Client: A tryptophan juts from a helix of my target, a PH domain-containing protein from Sphingopyxis indica, and I have an 88-residue minibinder designed to sit against it.

The target sequence is METARGRRSREVVLGRLRTAPVLAWAGAAAAGLVWALWELLWGGGFAASGFYRLLGPLTGPLIVAIFGYATFDFGRMFALRRRYLRHDGVRLYRGADRSWPLANIRDVVVTRGALGIGSLRLVVDDDSETTRELAKLYMLEGPVEAVRGAVLFATGRPVPLSPTLH

The starting binder is GLEELLLLALEVLAESGDPGERRAAIFLIFFIFFYDFNNDDDDYDDDDDDDDGGDRHFFRSFFKKLFAIFLLYFYYYLKEKYKKKKNQ

Co-folded model of the target and the binder:
Amino acid sequence: METARGRRSREVVLGRLRTAPVLAWAGAAAAGLVWALWELLWGGGFAASGFYRLLGPLTGPLIVAIFGYATFDFGRMFALRRRYLRHDGVRLYRGADRSWPLANIRDVVVTRGALGIGSLRLVVDDDSETTRELAKLYMLEGPVEAVRGAVLFATGRPVPLSPTLH
Amino acid sequence: GLEELLLLALEVLAESGDPGERRAAIFLIFFIFFYDFNNDDDDYDDDDDDDDGGDRHFFRSFFKKLFAIFLLYFYYYLKEKYKKKKNQ
């Protein structure tokens, strides 16, 4: 079933996310939200810990807001898991609202982030040494080399023999 | 950085007997990993960052900064509270 193309943009899917890790994150965020709302409404275990003393009455609302945002963010990620990485011939799109011009993409690398978690990252533009995360490896469906190759092919650049950014 | 925060949270979770500290450590762990998802770019096509009224995306930048400050408060709270318990 090949309907990876968008409408007029003729989007081509380059990569997808595995359902299980996305659902696990969305579920964890939703469970945290329910827990935080329970604590906010009844004031149970948070009050006993002195945790509310640190931030005063703003602690509960802030925690609820963060879990709410996380639930929304992972929910969008789940909705787009089958079309997470895609392009329309002009731009590479990641998720709901991130994109980069294909012409600005220099390389695609696999590296480890601050927590040691492997990720597929985009080297964008000019002289910037910054990279942009495309997806964490454990969330990516299929071999990472296939996704990396697909993105590089979309840019029209040859796949480097041994790419290194850091 | 995030590694130090994660290590503190894990240490508190493993060694603290106080239920409140354990709950705080659990939330901190989730927030650290969630922050890692959100941390990597200027988060918009507003990269033509002219001086001319381009603040439509301040919301996302502001949220990320507020979230980072919140994580630092979490970190120092747990660090100070846990340090006091060890000194007793």
């Amino acid at each position: 079933m090949e309907t990876a193309r968008g409408r007029r943009s003729r989007e081509v899917v380059l990569g997808r996310l595995r359902t299980a890790p996305v659902l696990a994150w969305a579920g964890a965020a939703a469970a945290g939200l329910v827990w935080a709302l329970w604590e906010l409404l009844w004031g149970g275990g948070f009050a006993a810990s002195g945790f509310y003393r640190l931030l005063g009455p703003l602690t509960g609302p802030l925690i609820v807001a963060i879990f709410g945002y996380a639930t929304f963010d992972f929910g969008r990620m789940f909705a787009l898991r089958r079309r997470y990485l895609r392009h329309d011939g002009v731009r590479l799109y990641r998720g709901a609202d991130r994109s980069w011009p294909l012409a600005n993409i220099r390389d695609v690398v696999v590296t480890r982030g601050a927590l040691g978690i492997g990720s597929l990252r985009l080297v964008v533009d000019d002289d910037s040494e910054t990279t942009r995360e495309l997806a964490k490896l454990y969330m990516l469906e299929g071999p990472v080399e296939a996704v990396r190759g697909a993105v590089l092919f979309a840019t029209g650049r040859p796949v480097p023999l041994s790419p290194t950014l850091h | 950085g995030l590694e130090e925060l994660l290590l503190l949270a894990l240490e508190v979770l493993a060694e603290s007997g106080d239920p409140g500290e354990r709950r705080a450590a659990i939330f901190l762990i989730f927030f650290i990993f969630f922050y890692d998802f959100n941390n990597d770019d200027d988060d918009y096509d507003d990269d033509d960052d002219d001086d001319d009224g381009g603040d439509r995306h301040f919301f996302r930048s502001f949220f990320k900064k507020l979230f980072a400050i919140f994580l630092l408060y979490f970190y120092y709270y747990l660090k100070e509270k846990y340090k006091k318990k060890k000194n007793q």

Consultant: That is target Trp25, part of a largely hydrophobic helical surface bordered by charged residues. The binder faces it mainly with its second and third helices and the loop between them. All structures and binding effects here are computed, and none is measured.

Client: Take each mutant against the reference, meaning the best design so far. What about F30L and D36M in helix 2, with F74L in helix 3?

Consultant: The trio is expected to reduce affinity sharply. Originally, binder Phe30 lies against target Trp25, Phe67 and nearby alanines, binder Asp36 forms a salt bridge with target Lys136, and binder Phe74 meets target Phe51. The mutant cannot be placed reliably, so its contacts are unknown and no single swap can be blamed.

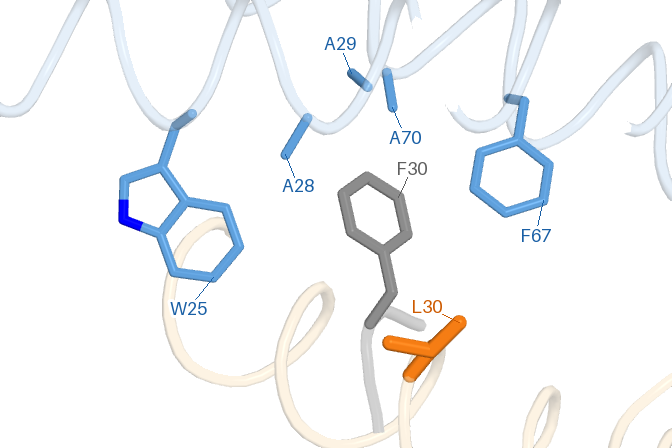
F30L near target Trp25, Phe67 and Ala70, with the old side chain gray, the new one orange and target residues blue. These views use one predicted model apiece and draw its polar contacts as dashes; the text counts only contacts that most of the models share.

Client: And R23K with N38Y, both in helix 2?

Consultant: These are expected to enhance affinity, giving a new reference. Binder Lys23 keeps the arginine's contact with target Trp35 and trades a backbone hydrogen bond to target Gly45 for a salt bridge with Glu39. Binder Asn38 only grazed the target, whereas tyrosine reaches far enough to hydrogen-bond to target Asp73 and lean on Phe74. Either could help, and the pose also shifts.

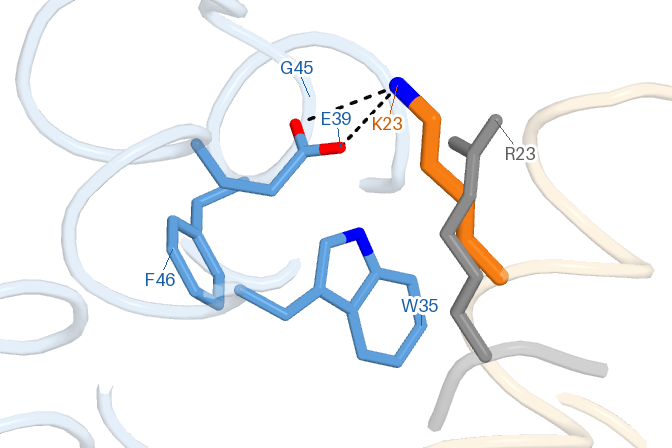
R23K with target Trp35, Glu39 and Gly45.

Client: What does F27L do, in the same helix?

Consultant: It is expected to leave affinity about unchanged, so the reference stays. Leucine retains the ring's contacts with target Trp35, Phe46 and Phe67 and adds Ile63. In this setting a smaller hydrophobic side chain seems adequate.

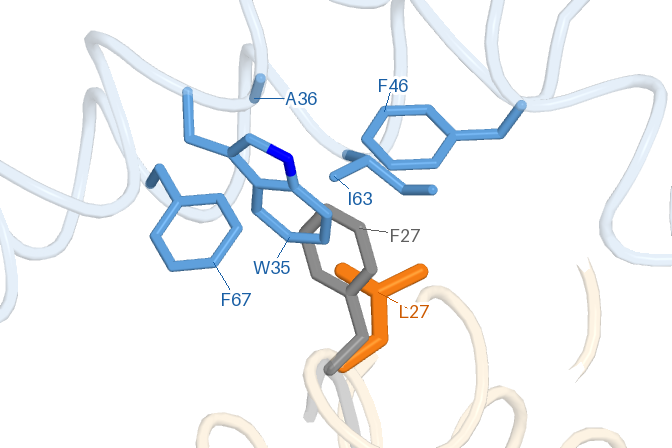
F27L among target Trp35, Phe46, Ile63 and Phe67.

Client: How about F34M, further along?

Consultant: Expect a large reduction in affinity. Binder Phe34 spans target Trp25, Ala28, Ala29, Ala70 and Phe74, while methionine holds only the aromatic partners. A broad ring probably fills the space above those small alanines better than a thin, flexible chain. We keep phenylalanine.

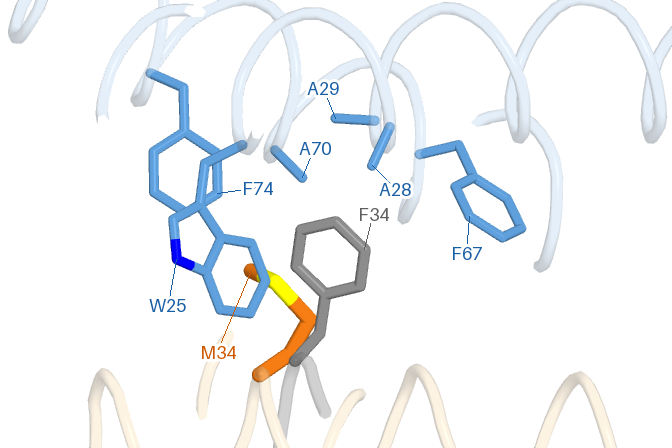
F34M between target Trp25, Ala28, Ala29, Ala70 and Phe74.

Client: Suppose we combine D48P in the loop with F70M and Y73A in helix 3.

Consultant: That mutant is expected to enhance affinity and becomes the reference. Binder Met70 keeps the ring's contacts with target Leu55, Leu62, Ile63 and Ile66, an aliphatic patch suited to a pliable side chain, but loses Leu54 and Thr59. Binder Ala73 gives up the tyrosine's hydrogen bonds to the backbone of target Gly50 and Phe51, and position 48 has no lasting partner either way. Less bulk may let the helices settle, since binder Phe27 gains target Ile63 and binder Phe34 gains Ile66, but the credit cannot be divided.

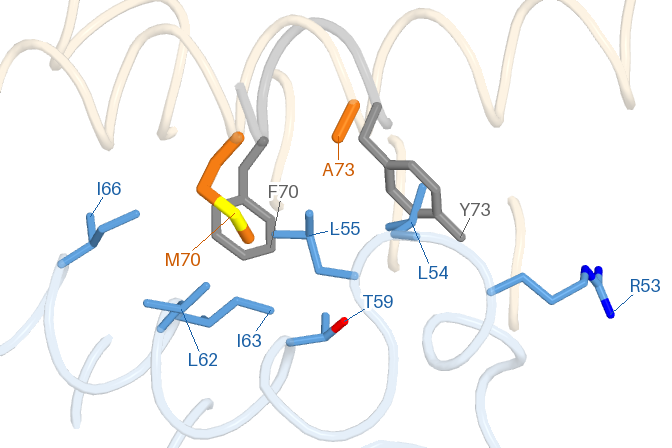
F70M and Y73A beside target Leu54, Leu55, Leu62, Ile63 and Ile66.

Client: And K84A, near the end of helix 3?

Consultant: Predicted affinity hardly moves. Neither lysine nor alanine engages the target there, and the swap is dropped.

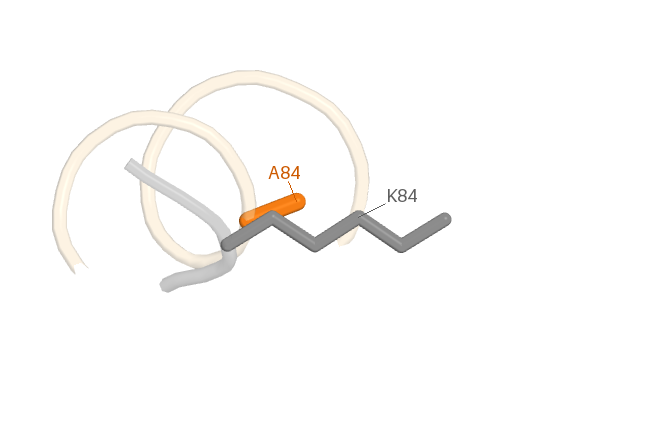
K84A, with no target residue close enough to draw.

Client: What happens with A24V in helix 2, plus R60V and F63I in helix 3?

Consultant: Together they are expected to reduce affinity greatly, so none is kept. Binder Val24 meets target Ser49 in place of Phe51. Binder Arg60 loses its salt bridge with target Asp73, although its removal also relieves crowding with target arginines. Binder Phe63 covered target Ala65, Ile66 and Tyr69, while isoleucine merely brushes Tyr69. Any of these losses could matter.

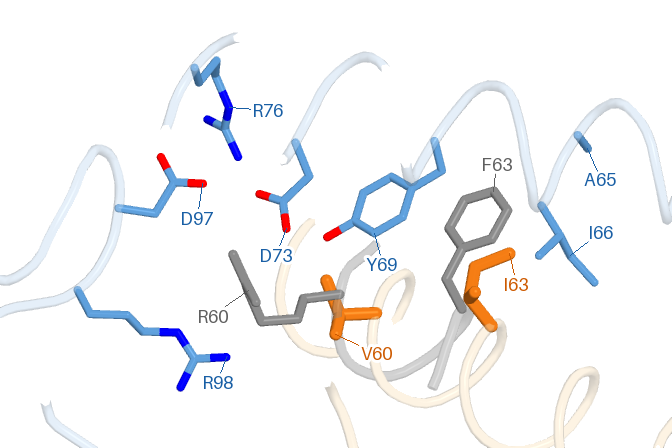
R60V and F63I near target Ile66, Tyr69, Asp73 and Arg76.

Client: What about F33L, in helix 2?

Consultant: This swap is expected to enhance affinity, and we carry it forward. Leucine stays against target Trp25 and lets go of Leu115. With nothing gained, the contacts do not explain the improvement, though a smaller side chain may fit more comfortably beside the tryptophan.

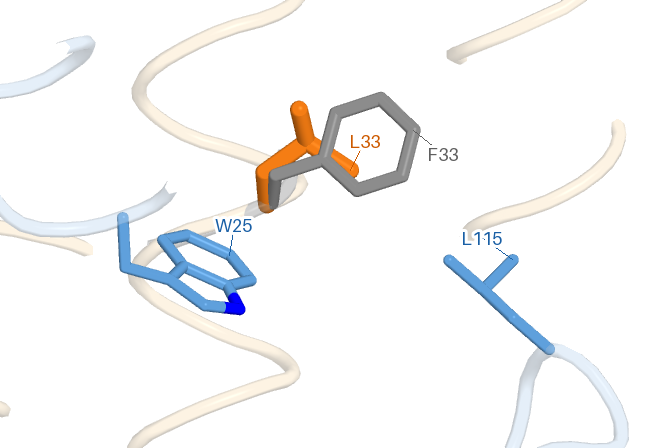
F33L with target Trp25 and Leu115.

Client: Consider E21V in helix 2, D43N in the loop and Y77F in helix 3.

Consultant: A steep reduction in affinity is expected, and the reference stands. Binder position 21 stays clear of the target, and binder Asn43 only skims target Thr130. Binder Phe77 still touches target Phe51 and Leu54, but lacks the hydroxyl for a hydrogen bond to the Ser49 backbone. Binder Lys23 and Phe27 also lose target Phe51. This mutant alone cannot identify the cause.

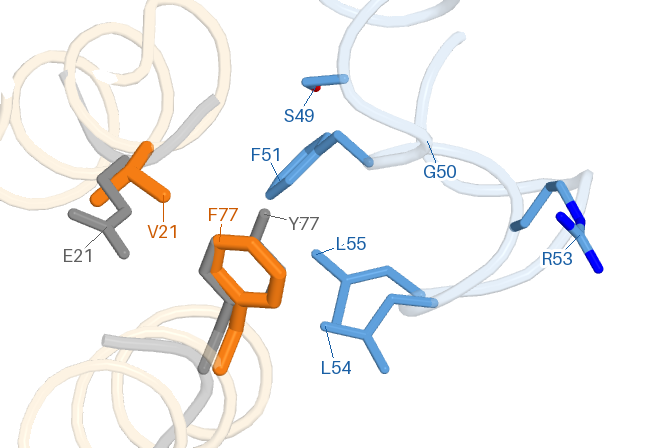
Y77F and E21V, with target Ser49, Phe51 and Leu54.

Client: And F27L paired with D43N?

Consultant: The pair is expected to reduce affinity markedly and is set aside. In this reference, binder Phe27 also reaches target Phe51. Leucine loses that contact, as do binder Lys23 and Ala24, while binder Asn43 makes only glancing contact with target Arg98. The loosening around target Phe51 is a plausible cause.

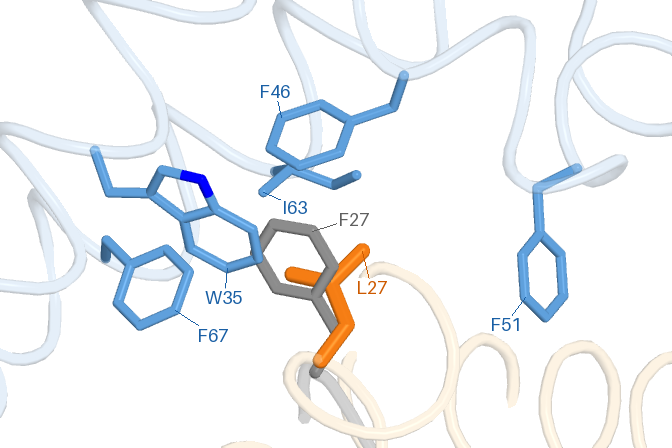
F27L with target Trp35, Phe46, Phe51, Ile63 and Phe67.

Client: What does K86L do, at the tip of helix 3?

Consultant: Affinity is expected to stay level. Both side chains remain away from the target, so the added hydrophobicity has nothing there to cover. We keep lysine.

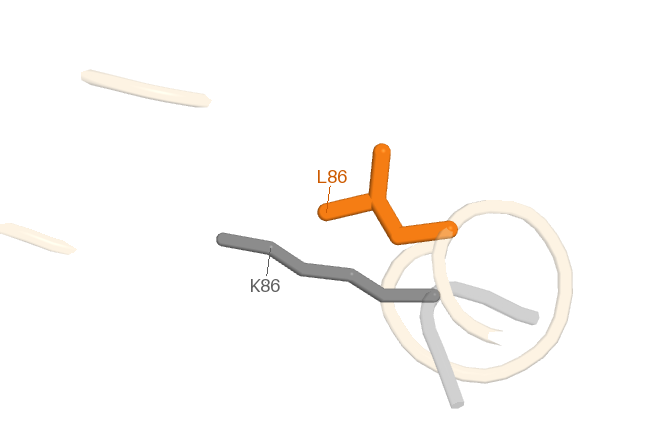
K86L, with no target residue within drawing range.

Client: How about F30V in helix 2 with R56D in helix 3?

Consultant: They are expected to reduce affinity heavily, and neither is adopted. Binder Val30 retains target Phe67 but no longer reaches Ala28. Binder Asp56 stays beside target Asp97, as the arginine did, and gains a salt bridge with Arg76. I suspect the short, branched valine, which also suits helices poorly, but the swaps are not separated.

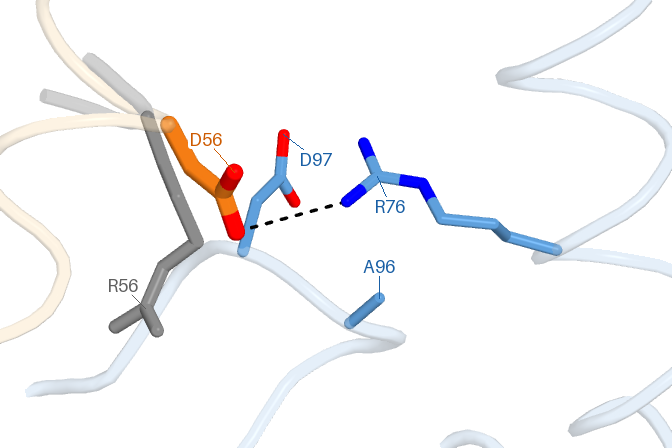
R56D near target Arg76, Ala96 and Asp97.

Client: And D43N alone?

Consultant: No real change in affinity is expected, so the reference holds. Neither residue at this loop position has a stable target partner here. By itself, it does not account for the earlier drops that included it.

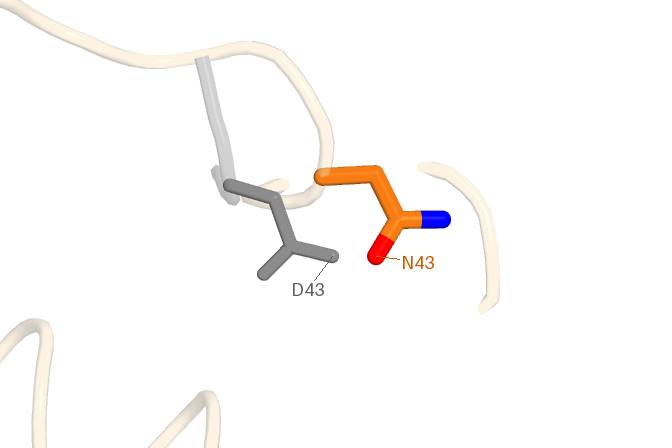
D43N, with no target residue near enough to show.

Client: What about Y77F alone?

Consultant: Expected affinity is much the same, and tyrosine stays. The ring remains against target Phe51 and Leu54, so the hydrogen bond to Ser49 appears dispensable. The earlier triple mutant's drop therefore points to E21V or to the swaps acting together.

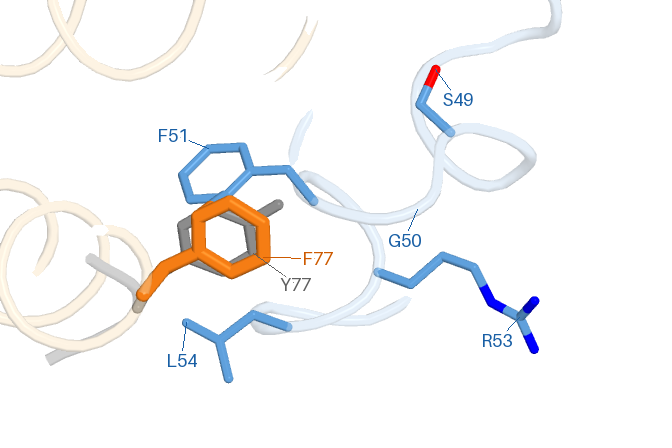
Y77F beside target Ser49, Phe51 and Leu54.

Client: And F27L alone, on the current reference?

Consultant: Here it is expected to reduce affinity severely, so phenylalanine remains. Leucine keeps the same target partners, including Phe51, but binder Lys23 and Ala24 lose target Phe51, and binder Tyr38 loses target Phe74. The ring may now brace its neighbors, although the contacts explain this only partly. A swap tolerated in one design can be costly after other positions change.

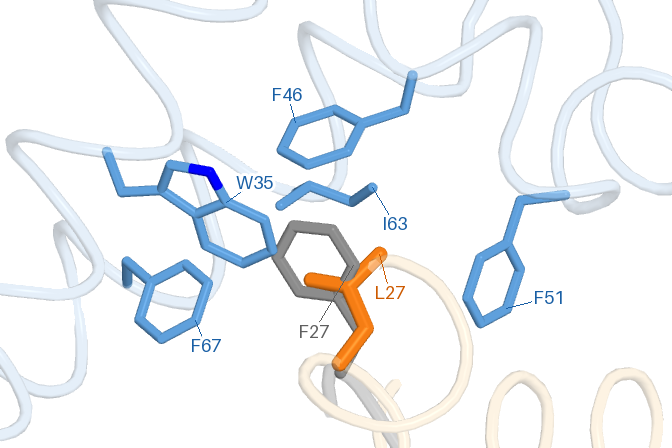
F27L amid target Trp35, Phe51, Ile63 and Phe67.

Client: What of D47E, in the loop?

Consultant: It is expected to have little effect on affinity and is not retained. The longer side chain carries the same charge and still finds no regular partner on the target.

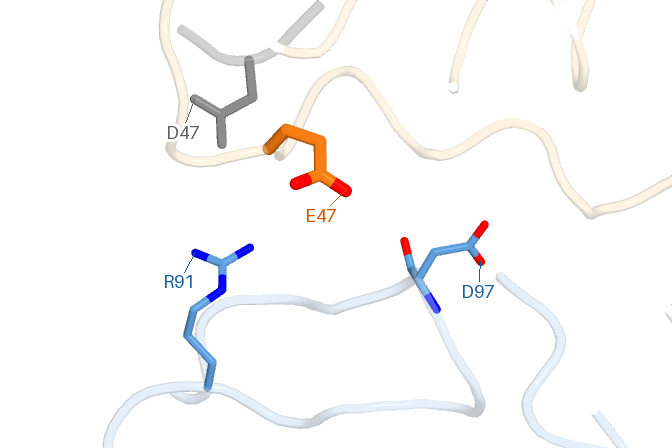
D47E with target Arg91 and Asp97, the old binder overlaid on the new pose.

Client: And R56D with F67L, both in helix 3?

Consultant: This combination is expected to enhance affinity and takes over as the reference. Binder Asp56 again bridges to target Arg76, despite sitting near the like-charged Asp97. Binder Leu67 keeps target Ile66 and gives up Tyr69. The bridge may help, but neither swap is isolated. Its appearance in both R56D mutants adds to the suspicion that F30V drove the earlier drop.

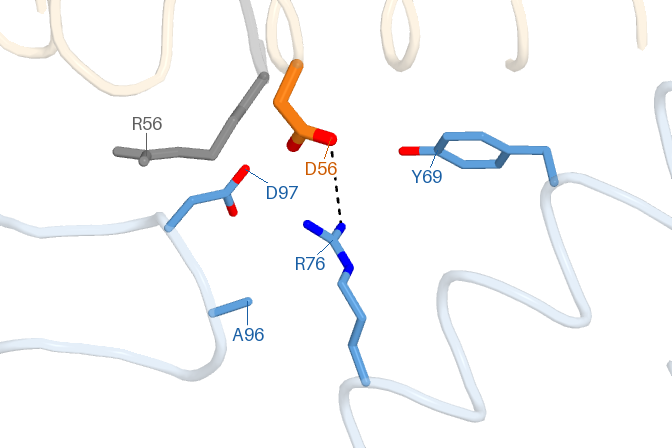
R56D with target Tyr69, Arg76 and Asp97.

Client: Which design comes out best overall?

Consultant: That one, carrying R23K, F33L, N38Y, D48P, R56D, F67L, F70M and Y73A. It is expected to bind far more tightly than the start, with a confidently modelled interface.

Its sequence is GLEELLLLALEVLAESGDPGERKAAIFLIFFILFYDFYNDDDDYDDDPDDDDGGDDHFFRSFFKKLLAIMLLAFYYYLKEKYKKKKNQ

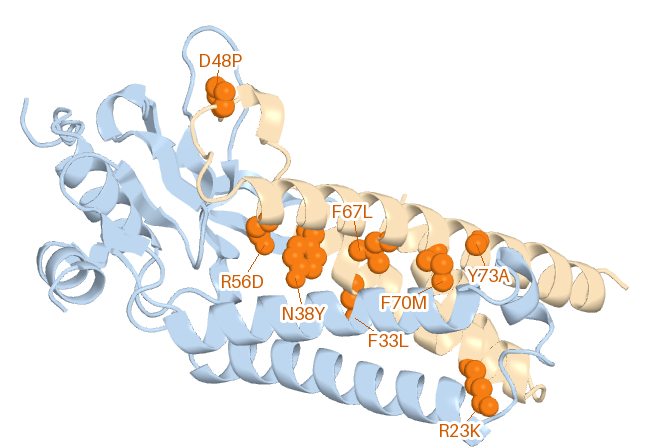
The final complex, with the target pale blue, the binder pale orange and side chains that differ from the start as orange spheres.

Client: So what does this target want from a binder?

Consultant: The predictions favor an aromatic core on helix 2. Binder Phe27 sits among target Trp35, Phe51, Ile63 and Phe67, and binder Phe34 spans target Trp25, Ala70 and Phe74. These have the clearest support from single swaps. Binder Phe30 also looks worth keeping, though it changes only in combinations, and the untested Phe37 covers target Trp25, Phe74 and Met77. At binder position 33, leucine is preferred to phenylalanine.

On helix 3, the favored design sets Leu67 and Met70 against the aliphatic patch around target Ile66, with a small residue at 73, Phe63 against target Tyr69, and either tyrosine or phenylalanine at 77 against target Phe51.

Around that core it pairs binder Lys23 with target Glu39, binder Tyr38 and Arg60 with target Asp73, and binder Asp56 with target Arg76, although their individual contributions are unresolved.

The predictions argue against shrinking the rings at binder positions 27 and 34, and probably 30, and against changing 24, 60 and 63 together as tried. They show no benefit from the swaps at 43, 47, 84 and 86, which do little at the interface.